The target is cysteine proteinase inhibitor 8-like from Cucurbita.

Target sequence: MSSVPGGPVPVDPNDPHVRDIGEWAVKEHNKQSGDSLKFLEVVSGSKQIVSGVLYKLVLLVDVGANHHRKYEAKVLEQPWEEPPRKLESFHILLQE

Starting nanobody, numbered sequentially along the chain: QVQLVESGGGLVQAGDSLRLSCAASGLTGSIHWMGWFRQAPGREREFVASITQYGDSIYGTDSVKGRFAISRDNAKNTMYLQMNSLKPEDTAVYYCAAATYLRGEGFNVYWGQGTQVTVSS

All structures and binding changes described here come from computational prediction, not from laboratory measurement.

Design 1 mutates Tyr101 to Met and Arg103 to Lys in the nanobody's CDR3. Tyr101 lies against target His17 and hydrogen-bonds to Asp20 and Arg85, while Arg103 forms salt bridges with target Asp20 and Glu23. The pair is predicted to destabilize the complex, so the starting sequence remains the incumbent, the best design so far. Met101 reaches only target His17 and Lys103 grazes Asp20. A new backbone hydrogen bond from binder Gly104 to target Asp20 apparently cannot replace the lost polar network.

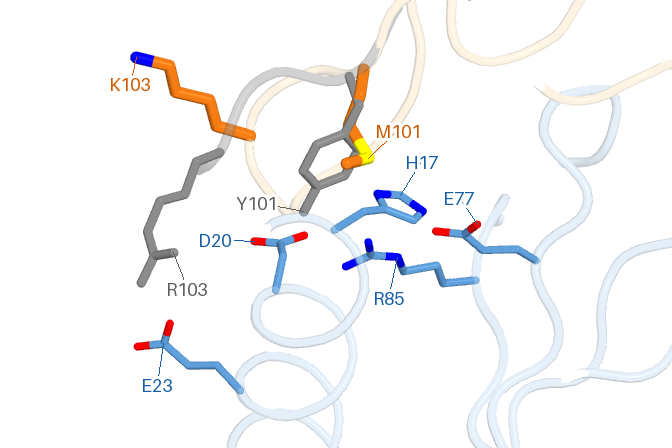
Tyr101 to Met and Arg103 to Lys near target His17, Asp20, Glu23 and Arg85, with old side chains gray, new ones orange and target residues blue. Here and below, any dashes link polar atoms that lie close in one sampled model; the text goes by what most predictions agree on, which may be fewer bonds.

Design 2 combines His32 to Tyr and Trp33 to Met in CDR1 with Gly104 to Leu. His32 hydrogen-bonds to target His17, Trp33 covers target Gly52, Val53, Glu77, Pro79 and Trp80, and Gly104 has no steady partner. Predicted stability is essentially unchanged, and the incumbent stays. Tyr32 rests on target His17 and Pro79 and bonds to Glu77, Met33 keeps only Pro79 and Trp80, and Leu104 makes no lasting contact. Gains and losses may cancel.

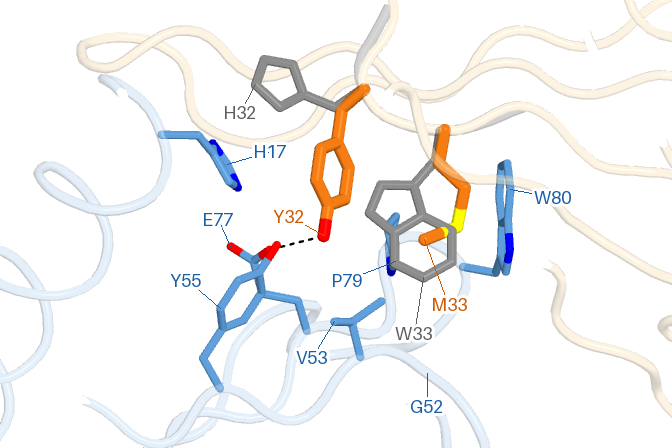
His32 to Tyr and Trp33 to Met near target His17, Glu77, Pro79 and Trp80.

Design 3 takes Trp33 to Met, Tyr101 to Pro and Arg103 to Pro, replacing the broad CDR1 aromatic and the side chains bonded to target Asp20. The complex is predicted to be destabilized. Met33 again covers less surface, Pro101 has no steady contact, and Pro103 only brushes target Asp20. Binder Gly104 gains its backbone bond and Phe107 reaches target His17, probably too little compensation.

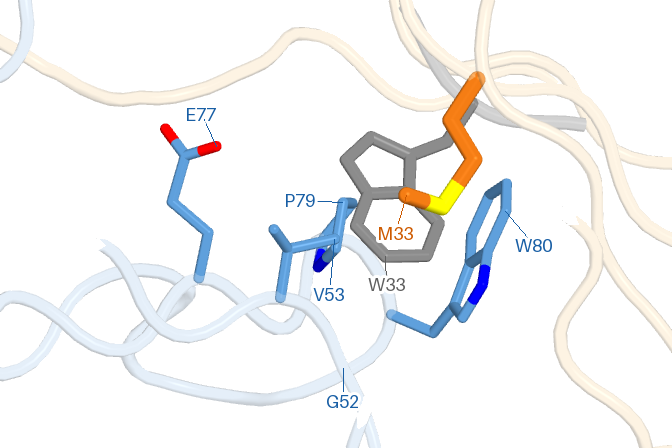
Trp33 to Met near target Gly52, Val53, Glu77, Pro79 and Trp80.

Design 4 joins His32 to Tyr and Trp33 to Met, at the CDR1 contacts with target His17 and Trp80, to Asn108 to Arg, at a CDR3 position with no steady partner. These mutations are predicted to stabilize the complex, and this design becomes the incumbent. The Tyr32 hydroxyl now bonds to both target Tyr55 and Glu77, plausibly anchoring the loop, while Met33 holds Pro79 and Trp80. Arg108 makes no lasting contact, so any contribution from it is presumably indirect.

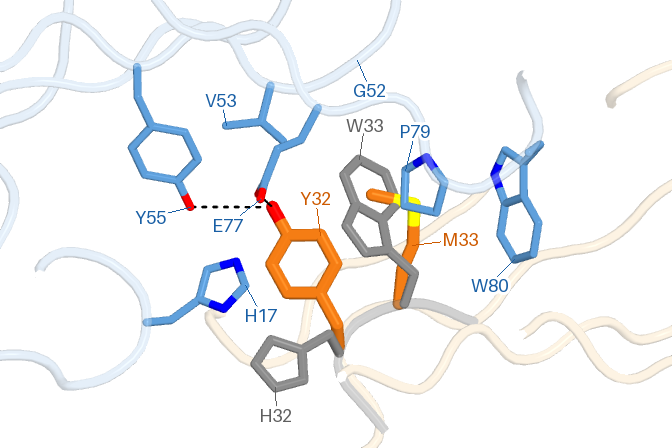
His32 to Tyr and Trp33 to Met near target Tyr55, Glu77, Pro79 and Trp80.

Design 5 mutates Arg103 to Ile and Val109 to Pro. Arg103 pairs with target Asp20 and Glu23 but lies near the like-charged Lys27, and Val109 rests on target Trp80. The prediction is a less stable complex. Ile103 exchanges the salt bridges for packing against target Pro16 and Asp20, and Pro109 nearly loses Trp80, although binder Trp111 reaches it. Either mutation could be responsible.

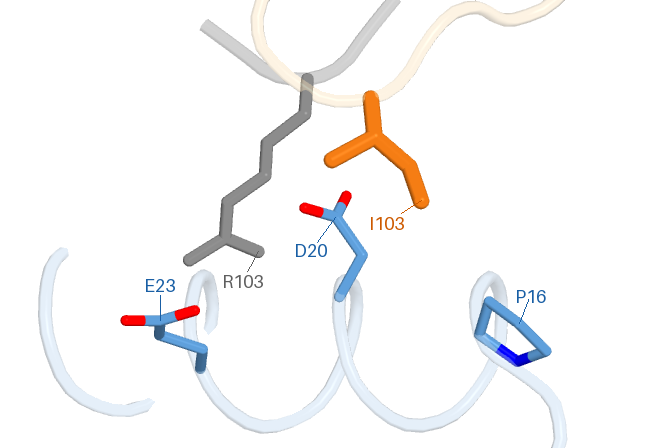
Arg103 to Ile near target Pro16, Asp20 and Glu23.

In design 6, the mutations are Tyr32 to His, Gly35 to Ser and Tyr54 to Leu. Tyr32 bonds to target Tyr55 and Glu77, Gly35 skims target Trp80, and Tyr54 in CDR2 bonds to target Asp15. Strong destabilization is predicted. His32 and Leu54 make only glancing contacts, and Ser35 meets target Trp80 while binder Ser50 loses it. Removing the tyrosines' hydrogen bonds is the likeliest cost.

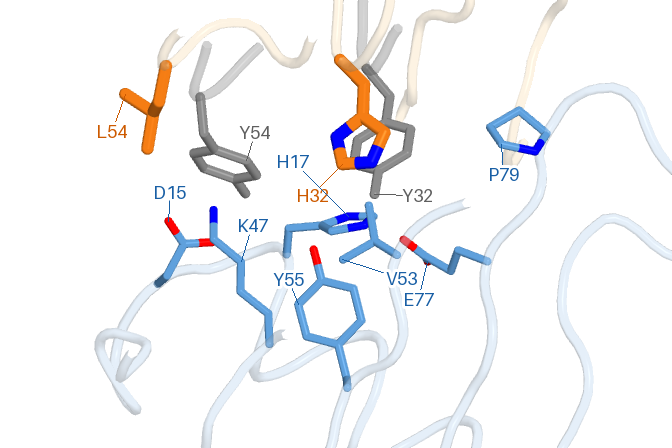
Tyr32 to His and Tyr54 to Leu near target Asp15, His17, Tyr55 and Glu77.

Design 7 changes Tyr32 to Glu and Phe107 to Val, two rings that share the target surface around His17, Glu77 and Pro79. This is predicted to destabilize the complex greatly. Glu32 retains only target His17, Val107 keeps Pro79 and Pro84, and binder Tyr101 disengages from target Asp20. Aromatic coverage is lost, and a carboxylate near target Glu77 may add repulsion.

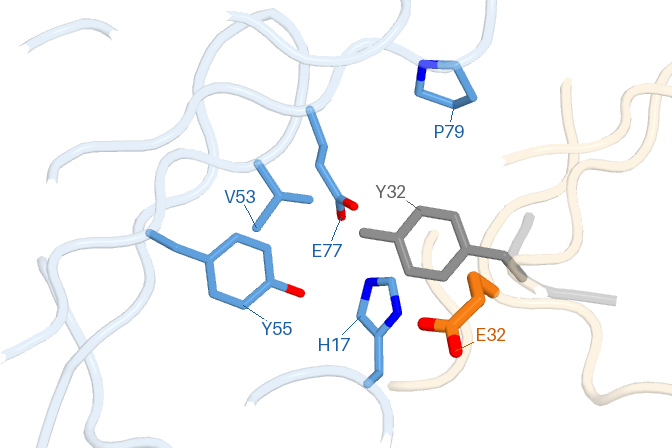
Tyr32 to Glu near target His17, Tyr55, Glu77 and Pro79.

Design 8 introduces Tyr101 to Ile and Arg103 to Thr, at the residues that engage target Asp20, Glu23 and Arg85. A loss of stability is predicted. Ile101 touches only target His17 and Thr103 scarcely reaches Asp20, so these shorter side chains seem to give up polar contacts without adding packing.

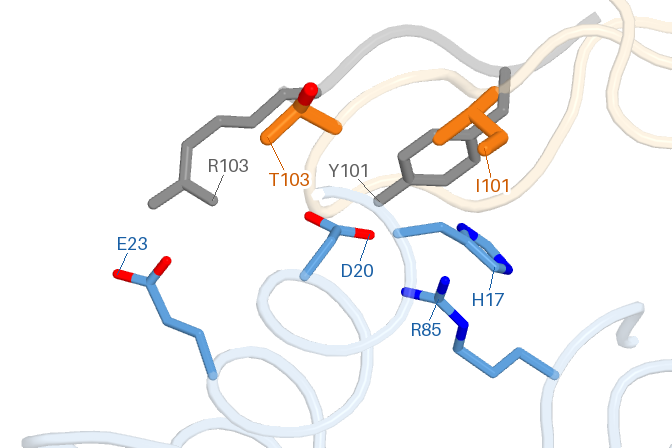
Tyr101 to Ile and Arg103 to Thr near target His17, Asp20, Glu23 and Arg85.

Design 9 makes Ser57 to Arg, Tyr101 to Pro and Arg103 to Pro. Ser57 in CDR2 grazes target Ile49, and the other two bond to target Asp20 and its neighbours. The complex is predicted to be about as stable as before, and design 4 stays the incumbent. All three new side chains make marginal contact, while the binder's Gly104 backbone bonds to target Asp20. The contacts do not explain the tolerance, but the original CDR3 side-chain bonds appear dispensable in this setting.

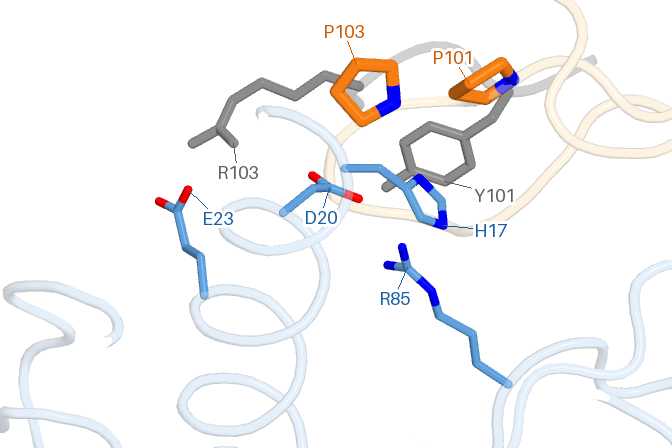
Tyr101 to Pro and Arg103 to Pro near target His17, Asp20, Glu23 and Arg85.

Design 10 carries Ile58 to Leu, Ala99 to Asn and Tyr101 to Asn. Ile58 lies on target Ile49 and Gly52, Ala99 on Pro79 and Trp80, and Tyr101 spans His17, Asp20 and Arg85. Together they are predicted to destabilize the complex. Leu58 preserves its contacts and Asn101 bonds to target His17 and Asp20, but Asn99 loses Pro79 and binder Arg103 parts from target Glu23. A polar amide may suit the nonpolar patch at Trp80 poorly.

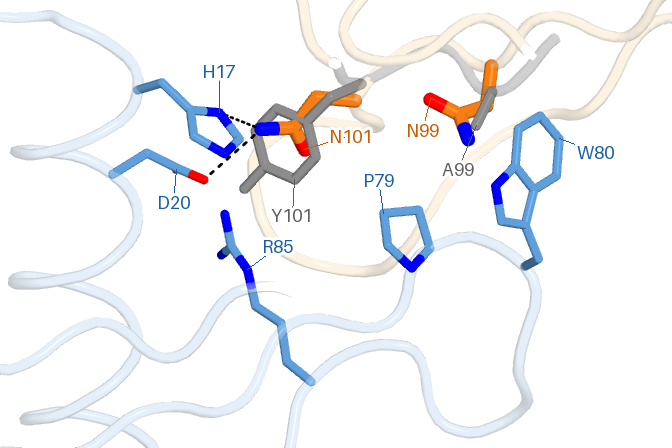
Ala99 to Asn and Tyr101 to Asn near target His17, Asp20, Pro79 and Trp80.

Design 11 mutates Tyr32 to Phe, Ala98 to Leu and Arg103 to Asn. Tyr32 bonds to target Tyr55 and Glu77, Ala98 skims Trp80, and Arg103 pairs with Asp20 and Glu23. Predicted stability falls. Phe32 lies against target Glu77 and Pro79 but lacks the bonding hydroxyl, Leu98 adds no real contact, and Asn103 forms no salt bridge. The missing polar interactions probably account for the decline.

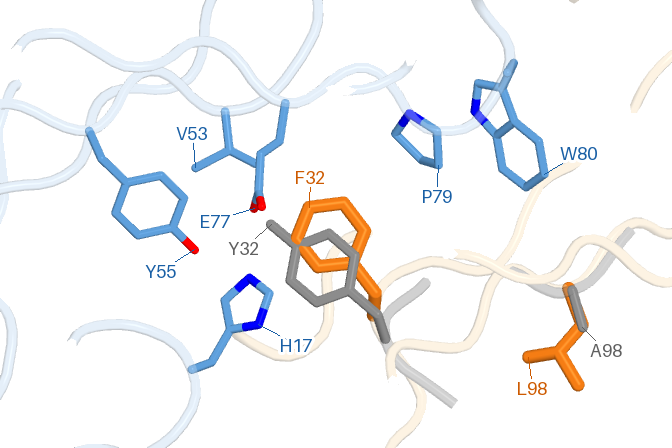
Tyr32 to Phe and Ala98 to Leu near target Tyr55, Glu77, Pro79 and Trp80.

Design 12 alters CDR2 with Ser57 to Thr and Ile58 to Val. Ser57 brushes target Ile49, and Ile58 covers Ile49 and Gly52. These substitutions are predicted to destabilize the complex. Thr57 remains peripheral, Val58 no longer reaches target Gly52, and binder Ser50 loses target Trp80. The shorter valine may leave the fit loose.

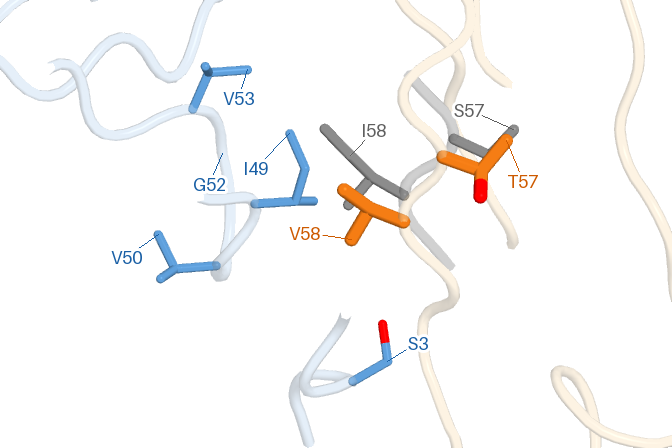
Ser57 to Thr and Ile58 to Val near target Ile49, Val50 and Gly52.

Design 13 pairs Tyr32 to Glu with Arg103 to Tyr, replacing the partners of target Tyr55 and Glu77 and of target Asp20 and Glu23. The complex is predicted to be far less stable. Tyr103 settles against target Pro16 and Asp20, but Glu32 hardly contacts anything, the nanobody shifts, and binder Tyr54 leaves target Asp15. Glu32, shared with design 7, is the more likely cause.

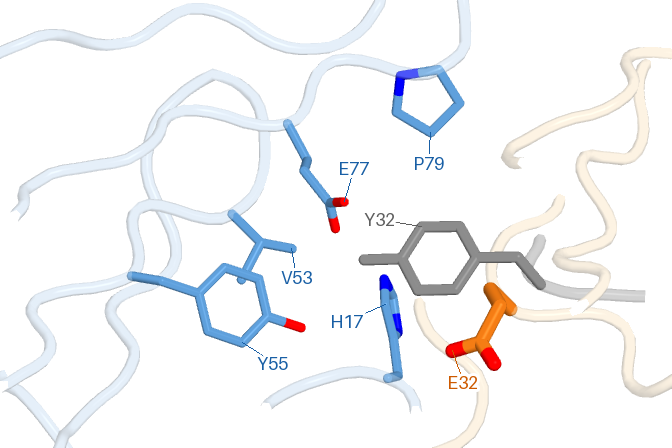
Tyr32 to Glu near target His17, Tyr55, Glu77 and Pro79.

Design 14 mutates Tyr101 to Thr and Arg103 to Phe, the residues contacting target His17, Asp20, Glu23 and Arg85. The pair is predicted to stabilize the complex and is carried forward in the new incumbent. Thr101 hydrogen-bonds to target His17, Phe103 lies against Pro16 and Asp20, and the binder's Gly104 backbone bonds to Asp20. Ring packing and removal of a positive charge near target Lys27 may outweigh the lost salt bridges, though neither mutation is tested alone.

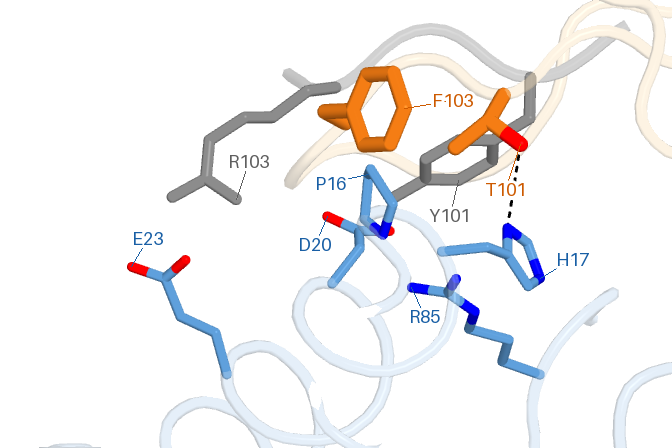
Tyr101 to Thr and Arg103 to Phe near target Pro16, His17 and Asp20.

Design 15 changes Tyr32 to Ser and Tyr54 to Phe. Their hydroxyls bond to target Tyr55 and Glu77 and to target Asp15, respectively. Severe destabilization is predicted. No reliable binding arrangement emerges, so new contacts cannot be assigned, but the result echoes design 6, which also replaces both tyrosines.

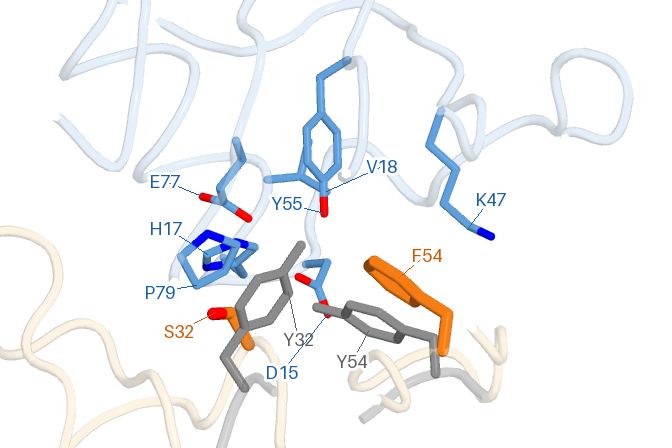
Tyr32 to Ser and Tyr54 to Phe near target Asp15, Tyr55 and Glu77.

Design 16 introduces Ala99 to Leu, against target Trp80, and Phe103 to Leu, against target Pro16 and Asp20. This is predicted to destabilize the complex strongly. The nanobody's placement is too uncertain to read contacts from. Leu99 may crowd target Trp80, or Leu103 may substitute poorly for a flat ring.

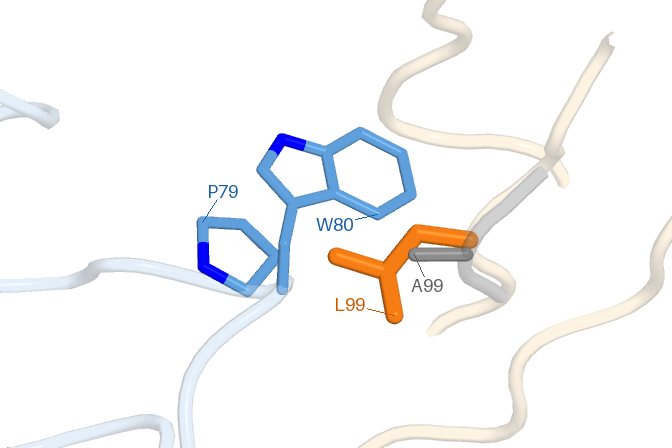
Ala99 to Leu near target Pro79 and Trp80.

Design 17 makes Phe103 to His and Phe107 to Trp. Phe103 rests on target Pro16 and Asp20, and Phe107 on His17, Glu77, Pro79 and Pro84. A large drop in stability is predicted. His103 finds no steady partner, and both Trp107 and binder Thr101 lose their hold on target His17. The more polar ring and the bulkier one may together unseat CDR3 from the target helix.

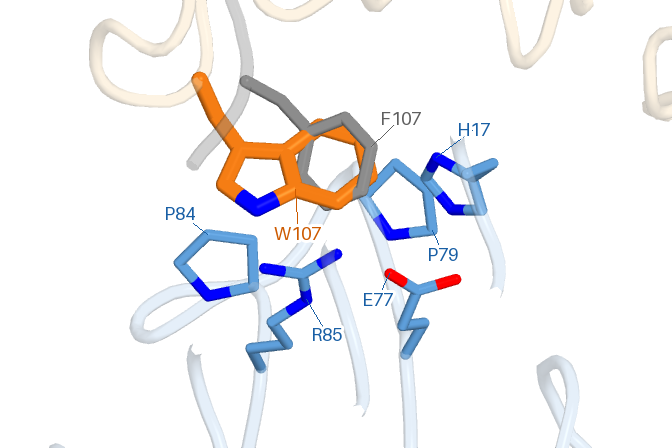
Phe107 to Trp near target His17, Glu77, Pro79 and Pro84.

Design 18 mutates Gly104 to Leu and Val109 to Ile. Gly104 bonds to target Asp20 through its backbone, and Val109 rests on target Trp80. The mutations are predicted to stabilize the complex, and both are kept. Leu104 retains the backbone bond and lies along helical target residues Glu23, Trp24 and Lys27, while Ile109 stays on Trp80. Binder Thr101 loses its bond to target His17, and Phe103 leaves Pro16. Leucine makes no steady contact in design 2, so its packing here may depend on the remodelled loop.

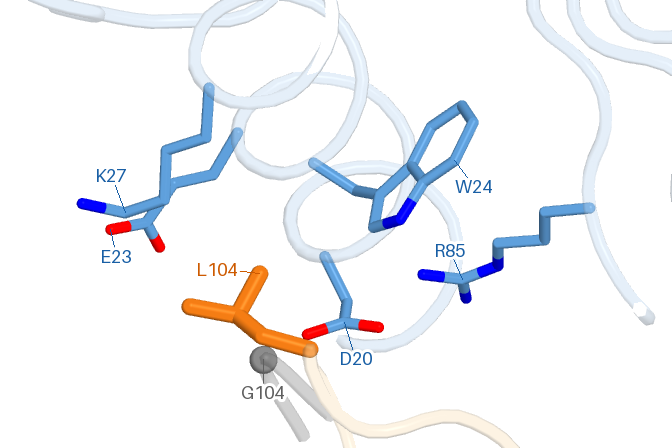
Gly104 to Leu near target Asp20, Glu23, Trp24 and Lys27.

Design 18 is the best overall, with a confidently modelled interface and a complex predicted to be far more stable than the starting one. It carries Tyr32, Met33, Thr101, Phe103, Leu104, Arg108 and Ile109.

Final sequence: QVQLVESGGGLVQAGDSLRLSCAASGLTGSIYMMGWFRQAPGREREFVASITQYGDSIYGTDSVKGRFAISRDNAKNTMYLQMNSLKPEDTAVYYCAAATTLFLEGFRIYWGQGTQVTVSS

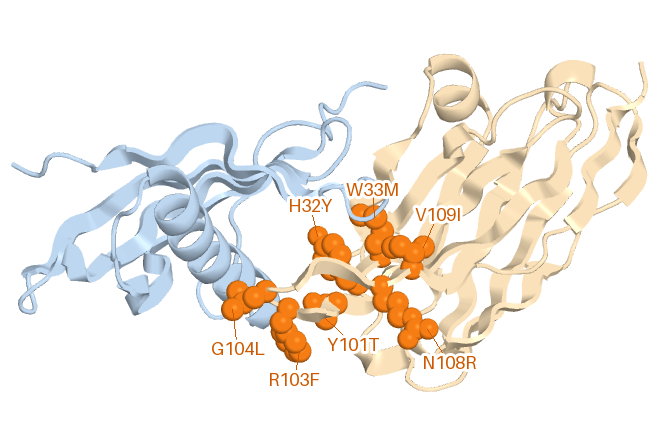
The final complex, with the target pale blue, the binder pale orange and side chains that differ from the start shown as orange spheres.

The predictions favor a largely nonpolar enclosure for target Trp80, formed by binder Met33, Phe37, Phe47, Ser50, Ala97, Ala99 and Ile109. They favor tyrosine at binder position 32, bonding to target Tyr55 and Glu77, and at 54, bonding to Asp15. Binder Asp56 supplies a salt bridge to target Lys47, Ile58 reaches target Gly52, and Phe107 covers target His17, Glu77, Pro79 and Pro84. Along the target helix, the preferred combination is a small Thr101, Phe103 against Asp20, and Leu104 providing both a backbone bond and hydrophobic packing.

Although mutations are only tested in combination, the predictions argue against replacing either tyrosine, placing an acid at binder position 32, enlarging Ala99, shortening Ile58 or resizing Phe107. Giving up the original salt bridges at binder position 103 is favored only where other contacts with the target helix take their place.